The target was a cold-shock domain (CSD) containing protein, possibly represented here by a single domain, and the binder was a 91-residue minibinder. All structures and changes in binding described here were predicted, not measured.

Target sequence: MKEVEVVIVPSFGCDTSGKPKETGKVKWFNHSKGFGFITPDAGGKEVFFHFSAVQGINTAKEGDKVQYDLCINEKGTSAGIVHIIK

Starting design: SSEDEEKIARIIRLLKELLKILEKLKEEDSENVRKVADIVKTILNYLEENRPDIPFVKDLIDAIAEKVEEKGIDDPEVKETLKKIFRIANS

This is the structural model for those sequences.
């Protein structure tokens, strides 16, 4: 018996559907704790991201160029989906 | 909670003190100290703009302590200030 399971991966309370993609660089990433911050190309405050938001490889390093969805809620601002680009 | 908010406010004050200590140290080893100071500034901005819970605040503090060790910063004021911050976070 096979069922189609829709696995909803928890995000930081963000609907990224239809939002413009942002770009930036990883300012810093802590491998032991699994989080880091992005410096937006457009300027402004650094954006928090968790490693689970990084598609494919679930990690990052200082200097990686990224495209991400911005997530803003009552707890603050974070990146919802992060793609490392070359 | 109001207790958690007070802890975070105390931690923010001590992180600002840590940043001042790091700014004084920049002239001796400017690249390594600057990298640590940048992380402290980023975390301060995050704490002032967001509502993290205490476990995540501890993770942020741990990240600072790891960077201090990685960059070989052994200044006693830096170490003592970090100890104060950890005591508040764990209290």
């Amino acid at each position: 018996m096979k069922e189609v399971e829709v696995v909803i991966v928890p995000s930081f309370g963000c609907d990224t559907s239809g939002k413009p993609k942002e770009t930036g660089k990883v300012k810093w990433f802590n491998h032991s704790k699994g989080f880091g911050f992005i410096t937006p190309d457009a300027g402004g405050k650094e954006v928090f991201f968790h490693f689970s938001a990084v598609q494919g490889i679930n990690t990052a390093k200082e200097g990686d160029k990224v495209q991400y969805d911005l997530c803003i809620n009552e707890k603050g601002t974070s990146a919802g989906i992060v793609h490392i680009i070359k | 909670s109001s207790e958690d908010e007070e802890k975070i406010a105390r931690i923010i004050r001590l992180l600002k003190e840590l940043l001042k200590i790091l700014e004084k140290l920049k002239e001796e080893d400017s690249e390594n100290v600057r990298k640590v100071a940048d992380i402290v500034k980023t975390i301060l901005n995050y704490l002032e703009e967001n509502r993290p819970d205490i476990p995540f605040v501890k993770d942020l503090i741990d990240a600072i302590a790891e960077k201090v060790e990685e960059k070989g910063i052994d200044d006693p004021e830096v170490k003592e200030t970090l100890k104060k911050i950890f005591r508040i976070a764990n209290s």

The binder laid its second and third helices across the target's exposed aromatic residues. Binder Ile39, Ile43 and Ala63 met Trp28, while Thr42, Tyr46, Phe56 and Leu60 covered Phe35, Phe37 and Phe48. Around this patch, binder Lys35 paired with target Glu62, Glu49 with target Lys45, and Asp59 and Asp62 with target Lys33. Binder Glu66 hydrogen-bonded to Asn30 and Ser32, and the loop residues Asn50 and Arg51 to the target backbone at Thr77 and Lys75. Every swap below was made in the binder, on the best design so far, called the working design.

## Variant 1

Aspartate 59 to glutamate was predicted to be neutral for binding. The longer acid in helix 3 kept the salt bridge to target Lys33, whose flexible side chain could presumably accommodate either length.

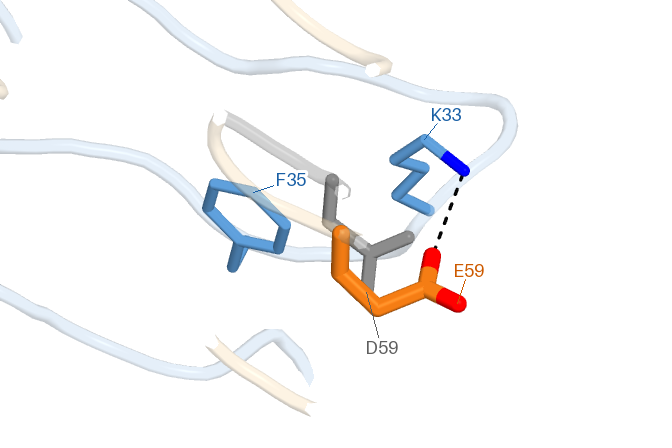
Aspartate 59 to glutamate beside target Lys33 and Phe35, with the old side chain gray, the new one orange and target residues blue. The close-ups each come from a single predicted structure, whose polar contacts are dashed; the text counts only contacts that most of the models share.

## Variant 2

Following glutamate 49 to phenylalanine, leucine 60 to alanine, aspartate 62 to asparagine and alanine 63 to arginine, the binder was predicted to bind far more weakly. No reliable pose emerged. Removing acids that faced target lysines, shrinking the cover over target Phe35 and crowding target Trp28 could each have contributed.

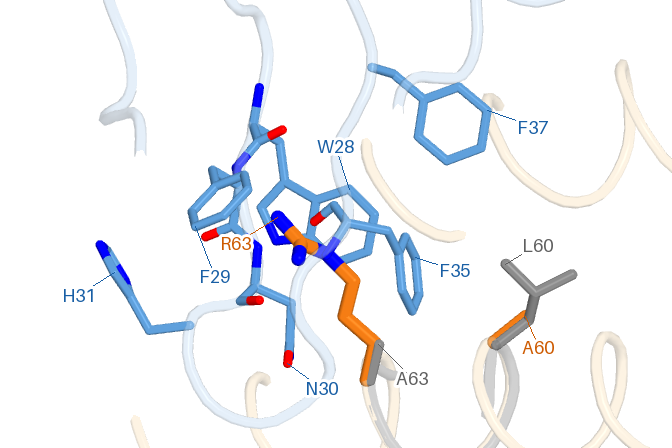
Alanine 63 to arginine and leucine 60 to alanine, overlaid on the earlier pose near target Trp28, Asn30, Phe35 and Phe37.

## Variant 3

Glutamate 49 to isoleucine, aspartate 62 to glutamate, alanine 63 to glutamine and glutamate 66 to arginine together appeared detrimental to predicted binding. Gln63 gained a hydrogen bond to target Asn30, but the salt bridges from positions 49 and 62 disappeared, as did the hydrogen bonds from 66. These polar losses probably outweighed the gain.

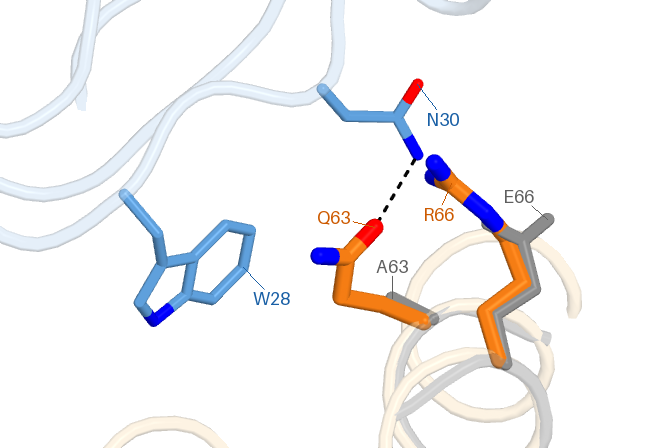
Alanine 63 to glutamine and glutamate 66 to arginine near target Trp28 and Asn30, with the old binder overlaid on the new pose.

## Variant 4

Glutamate 49 to lysine, arginine 51 to isoleucine, leucine 60 to arginine and lysine 67 to arginine appeared to impair predicted binding severely. Lys49 replaced the salt bridge to target Lys45 with a like charge, and Arg60 set a charge against target Phe35, both plausible penalties. Ile51 preserved the backbone hydrogen bond, while Arg67 only grazed the target.

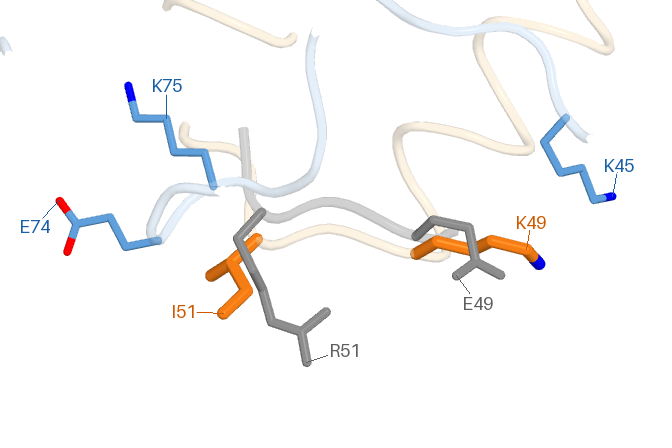
Arginine 51 to isoleucine and glutamate 49 to lysine beside target Lys45, Glu74 and Lys75.

## Variant 5

Isoleucine 39 to valine, tyrosine 46 to lysine, glutamate 49 to lysine and glutamate 66 to asparagine were predicted to be highly unfavorable for binding. The complex could not be modelled with confidence. Losing the ring over target Phe37 and Phe48 and reversing the charge opposite target Lys45 were likely, but unseparated, causes.

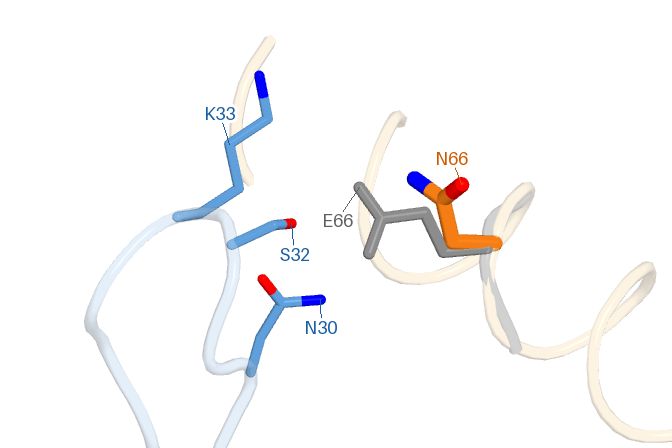
Glutamate 66 to asparagine, overlaid on the earlier pose near target Asn30, Ser32 and Lys33.

## Variant 6

After asparagine 45 to threonine, tyrosine 46 to tryptophan, asparagine 50 to leucine and leucine 60 to isoleucine, the binder was expected to bind more weakly. Trp46 retained both phenylalanine partners and Thr45 reached target Lys45. However, Leu50 could not hydrogen-bond to target Thr77, Arg51 lost its backbone bond, and Ile60 scarcely reached target Phe35, suggesting a looser loop and core.

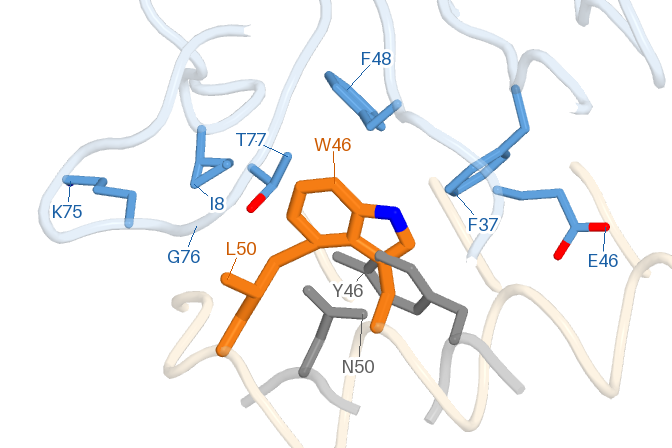
Tyrosine 46 to tryptophan and asparagine 50 to leucine near target Phe37, Phe48 and Lys75 to Thr77.

## Variant 7

Isoleucine 39 to valine appeared inconsequential for predicted binding. The smaller helix 2 side chain still rested on target Trp28, which gained contact with binder Thr42 and lost it with Ala63. The extra carbon of isoleucine seemed dispensable.

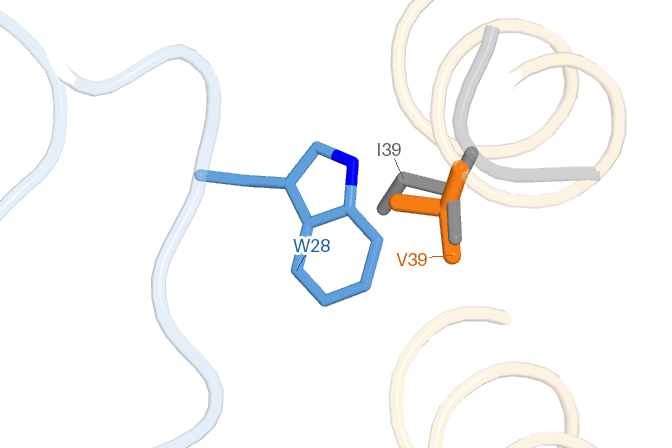
Isoleucine 39 to valine against target Trp28.

## Variant 8

Aspartate 38 to tyrosine, asparagine 50 to arginine, phenylalanine 56 to leucine and lysine 67 to glutamate appeared to impair binding in the model. Tyr38 leaned on target Lys27, Glu67 engaged Trp28, and Arg50 hydrogen-bonded to Thr77. Against this, Leu56 lost target Phe35 and Arg51 again lost its backbone bond, possibly because its neighbor had changed.

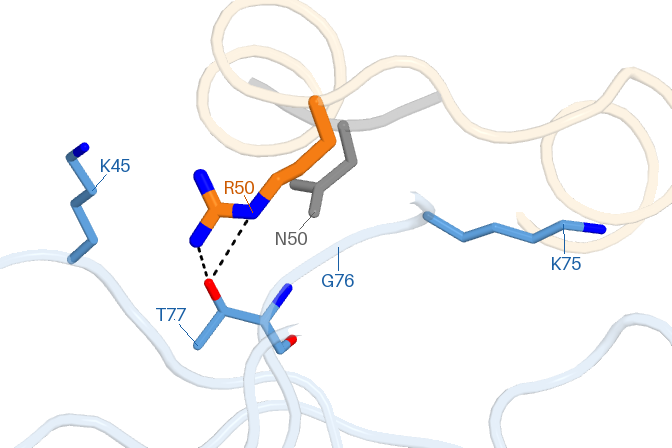
Asparagine 50 to arginine near target Lys45, Lys75, Gly76 and Thr77.

## Variant 9

Lysine 67 to glutamate, alone, was predicted to be favorable for binding. The helix 3 lysine had made no lasting contact, whereas glutamate lay against target Trp28 and hydrogen-bonded to it. An acid can accept a bond from the indole NH, and may also suit this lysine-rich face. This became the working design.

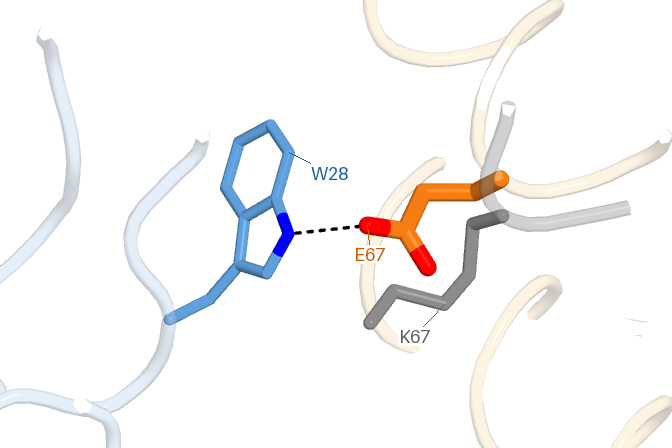
Lysine 67 to glutamate beside target Trp28.

## Variant 10

Following alanine 63 to valine, the binder was predicted to bind about as strongly as before. Valine touched the same target residues, Trp28, Asn30 and Phe35. Glu67 lost Trp28 and Asp38 lost a salt bridge to target Lys27, perhaps offset by new packing from binder Thr42 and Asp59.

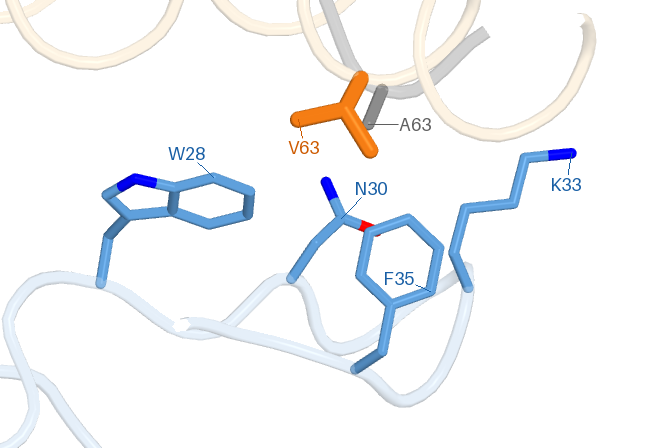
Alanine 63 to valine among target Trp28, Asn30, Lys33 and Phe35.

## Variant 11

Glutamate 6 to leucine, aspartate 38 to glutamate, arginine 51 to histidine and glutamate 67 to lysine appeared detrimental to modelled binding. Position 6 lay outside the interface, and His51 kept the backbone bond. The reversion at 67 gave up target Trp28, consistent with variant 9, although Glu38 also lost the salt bridge to target Lys27.

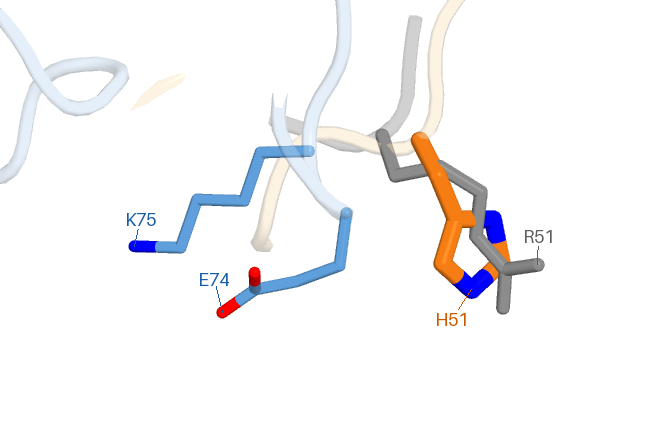
Arginine 51 to histidine beside target Glu74 and Lys75.

## Variant 12

Threonine 42 to serine appeared to have little effect on predicted binding. Serine kept the hydrogen bond to target Lys27 and the contact with Phe37, and now hydrogen-bonded to target Glu46. Binder Asp38 lost its salt bridge, so the changes may have cancelled.

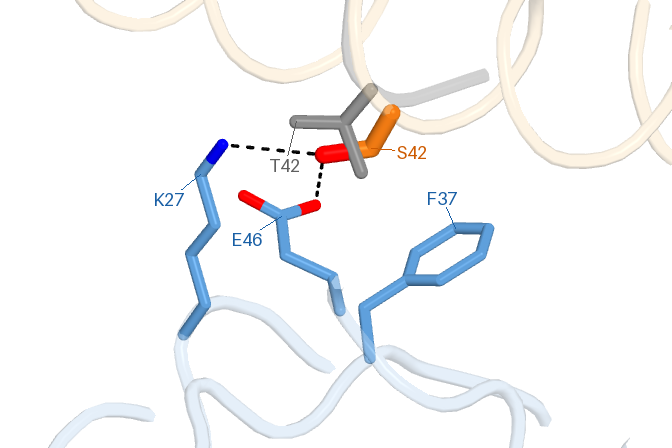
Threonine 42 to serine among target Lys27, Phe37 and Glu46.

## Variant 13

Tyrosine 46 to glutamine was computed to be unfavorable for binding. Tyrosine had spanned target Phe37 and Phe48, but glutamine reached only Phe37. Binder Ile43 also lost Trp28, and Phe56 lost Phe35, suggesting that the ring helped seat both helices.

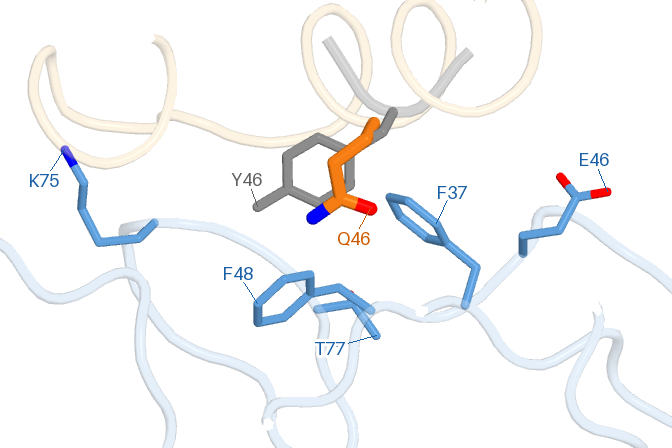
Tyrosine 46 to glutamine near target Phe37, Glu46 and Phe48.

## Variant 14

With glutamate 49 to aspartate, phenylalanine 56 to histidine, leucine 60 to tryptophan and glutamate 66 to histidine, the binder was predicted to bind much more weakly. Asp49 kept its salt bridge and Trp60 spread across target Phe35, Phe37 and Phe48. His56 lost Phe35, His66 lost the hydrogen bonds to Asn30 and Ser32, and Ile43 left Trp28. New polar contacts formed elsewhere, so the contacts did not fully explain so large a drop.

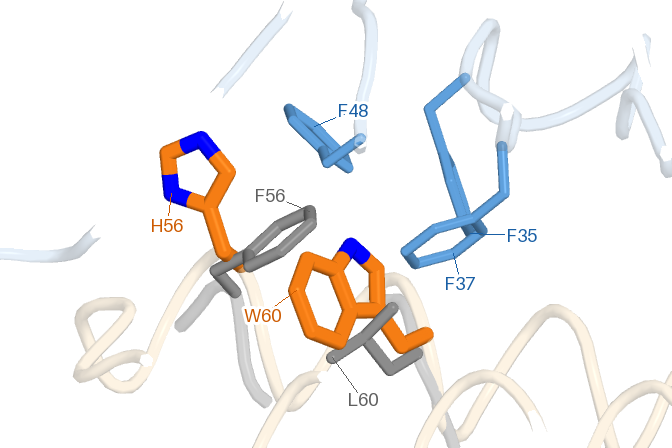
Leucine 60 to tryptophan and phenylalanine 56 to histidine against target Phe35, Phe37 and Phe48.

## Variant 15

Aspartate 62 to serine appeared inconsequential for computed binding. Its salt bridge to target Lys33 vanished, but binder Asp59 still paired with that lysine and was probably sufficient.

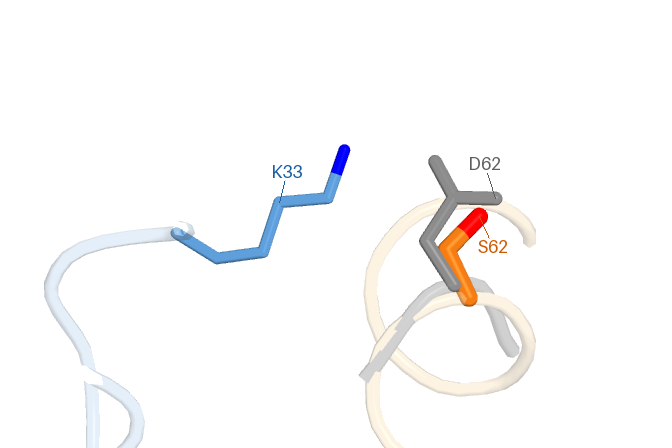
Aspartate 62 to serine beside target Lys33.

## Variant 16

Isoleucine 39 to valine, threonine 42 to serine, phenylalanine 56 to methionine and leucine 60 to methionine appeared to improve predicted binding. Val39 stayed on target Trp28, and Ser42 added hydrogen bonds to Trp28 and Glu46. Met56 retained only Phe48, while Met60 spanned Phe35 and Phe48. Glu67 lost its hydrogen bond to Trp28, and Asp38 its salt bridge.

The first two swaps had been neutral individually, so the gain may have come from flexible methionines fitting the rings, or from the combination. All four entered the working design.

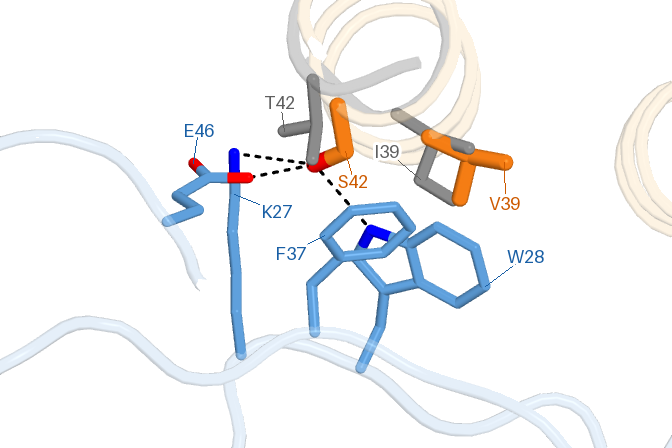
Threonine 42 to serine and isoleucine 39 to valine near target Lys27, Trp28, Phe37 and Glu46.

## Variant 17

Arginine 51 to tryptophan, methionine 56 to threonine, aspartate 59 to glutamine and glutamate 66 to leucine were predicted to be unfavorable for binding. Trp51 lost the backbone bond, Thr56 left target Phe48, and Leu66 could not hydrogen-bond to Asn30 or Ser32. Gln59 reached target Val7 and Ile8 and traded its salt bridge with Lys33 for a hydrogen bond, evidently without compensating.

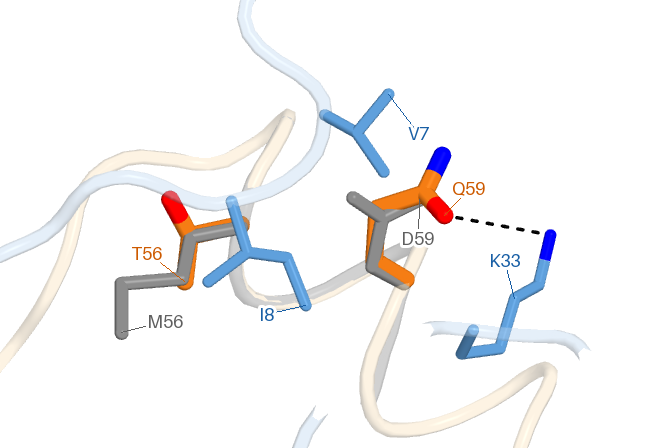
Aspartate 59 to glutamine and methionine 56 to threonine near target Val7, Ile8 and Lys33, with the old binder overlaid on the new pose.

## Variant 18

Following aspartate 62 to glutamate, the binder was expected to bind about as strongly as before. The salt bridge to target Lys33 persisted, and the extra length brought no evident advantage.

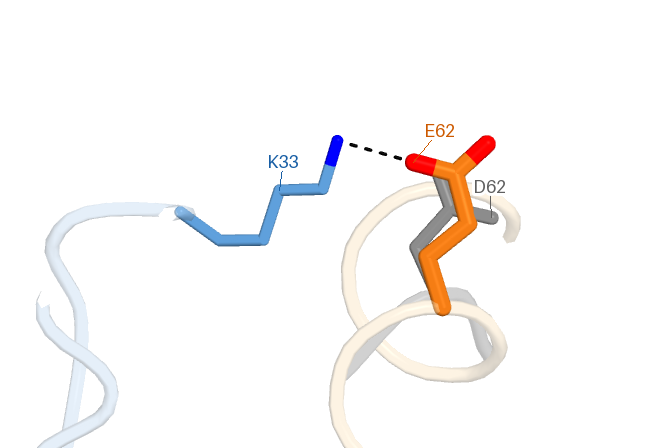
Aspartate 62 to glutamate beside target Lys33.

## The final design

Variant 16 was the best overall, carrying Glu67 from variant 9 together with Val39, Ser42, Met56 and Met60. Its interface was modelled with confidence, and it was predicted to bind far better than the starting design.

Final design: SSEDEEKIARIIRLLKELLKILEKLKEEDSENVRKVADVVKSILNYLEENRPDIPMVKDMIDAIAEEVEEKGIDDPEVKETLKKIFRIANS

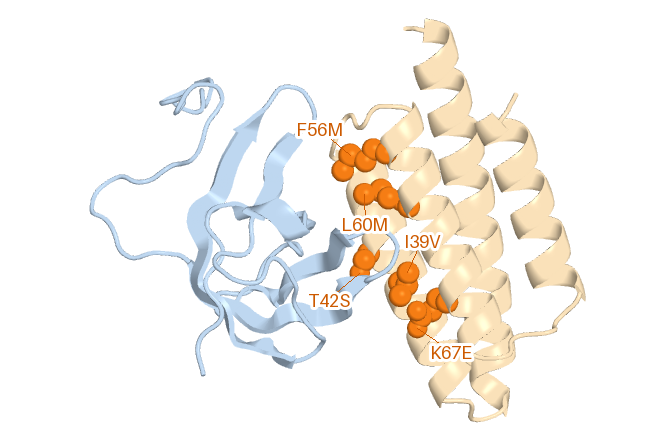
The final complex, with the target pale blue, the binder pale orange and side chains that differ from the start as orange spheres.

## What the target favored

The predictions favored nonpolar cover for the target's aromatic patch: a ring at binder position 46 over Phe37 and Phe48, aliphatic residues at 39 and 43 against Trp28, and methionines at 56 and 60. A small hydroxyl residue suited 42, and alanine or valine suited 63.

At the rim, they favored binder acids at 49 and 59 opposite target Lys45 and Lys33, glutamate at 66 for Asn30 and Ser32, and Asn50 in a loop bonded to the target backbone. Glutamate was preferred to lysine at 67, although it held no steady contact in the final model. Position 62 was tolerant.

The clearest single change to avoid was trading the ring at 46 for glutamine. Lysine at 49, polar or ill-fitting residues at 56 and 60, and replacements of Asn50 or Glu66 also accompanied weaker predicted binding, but were tested only alongside other swaps.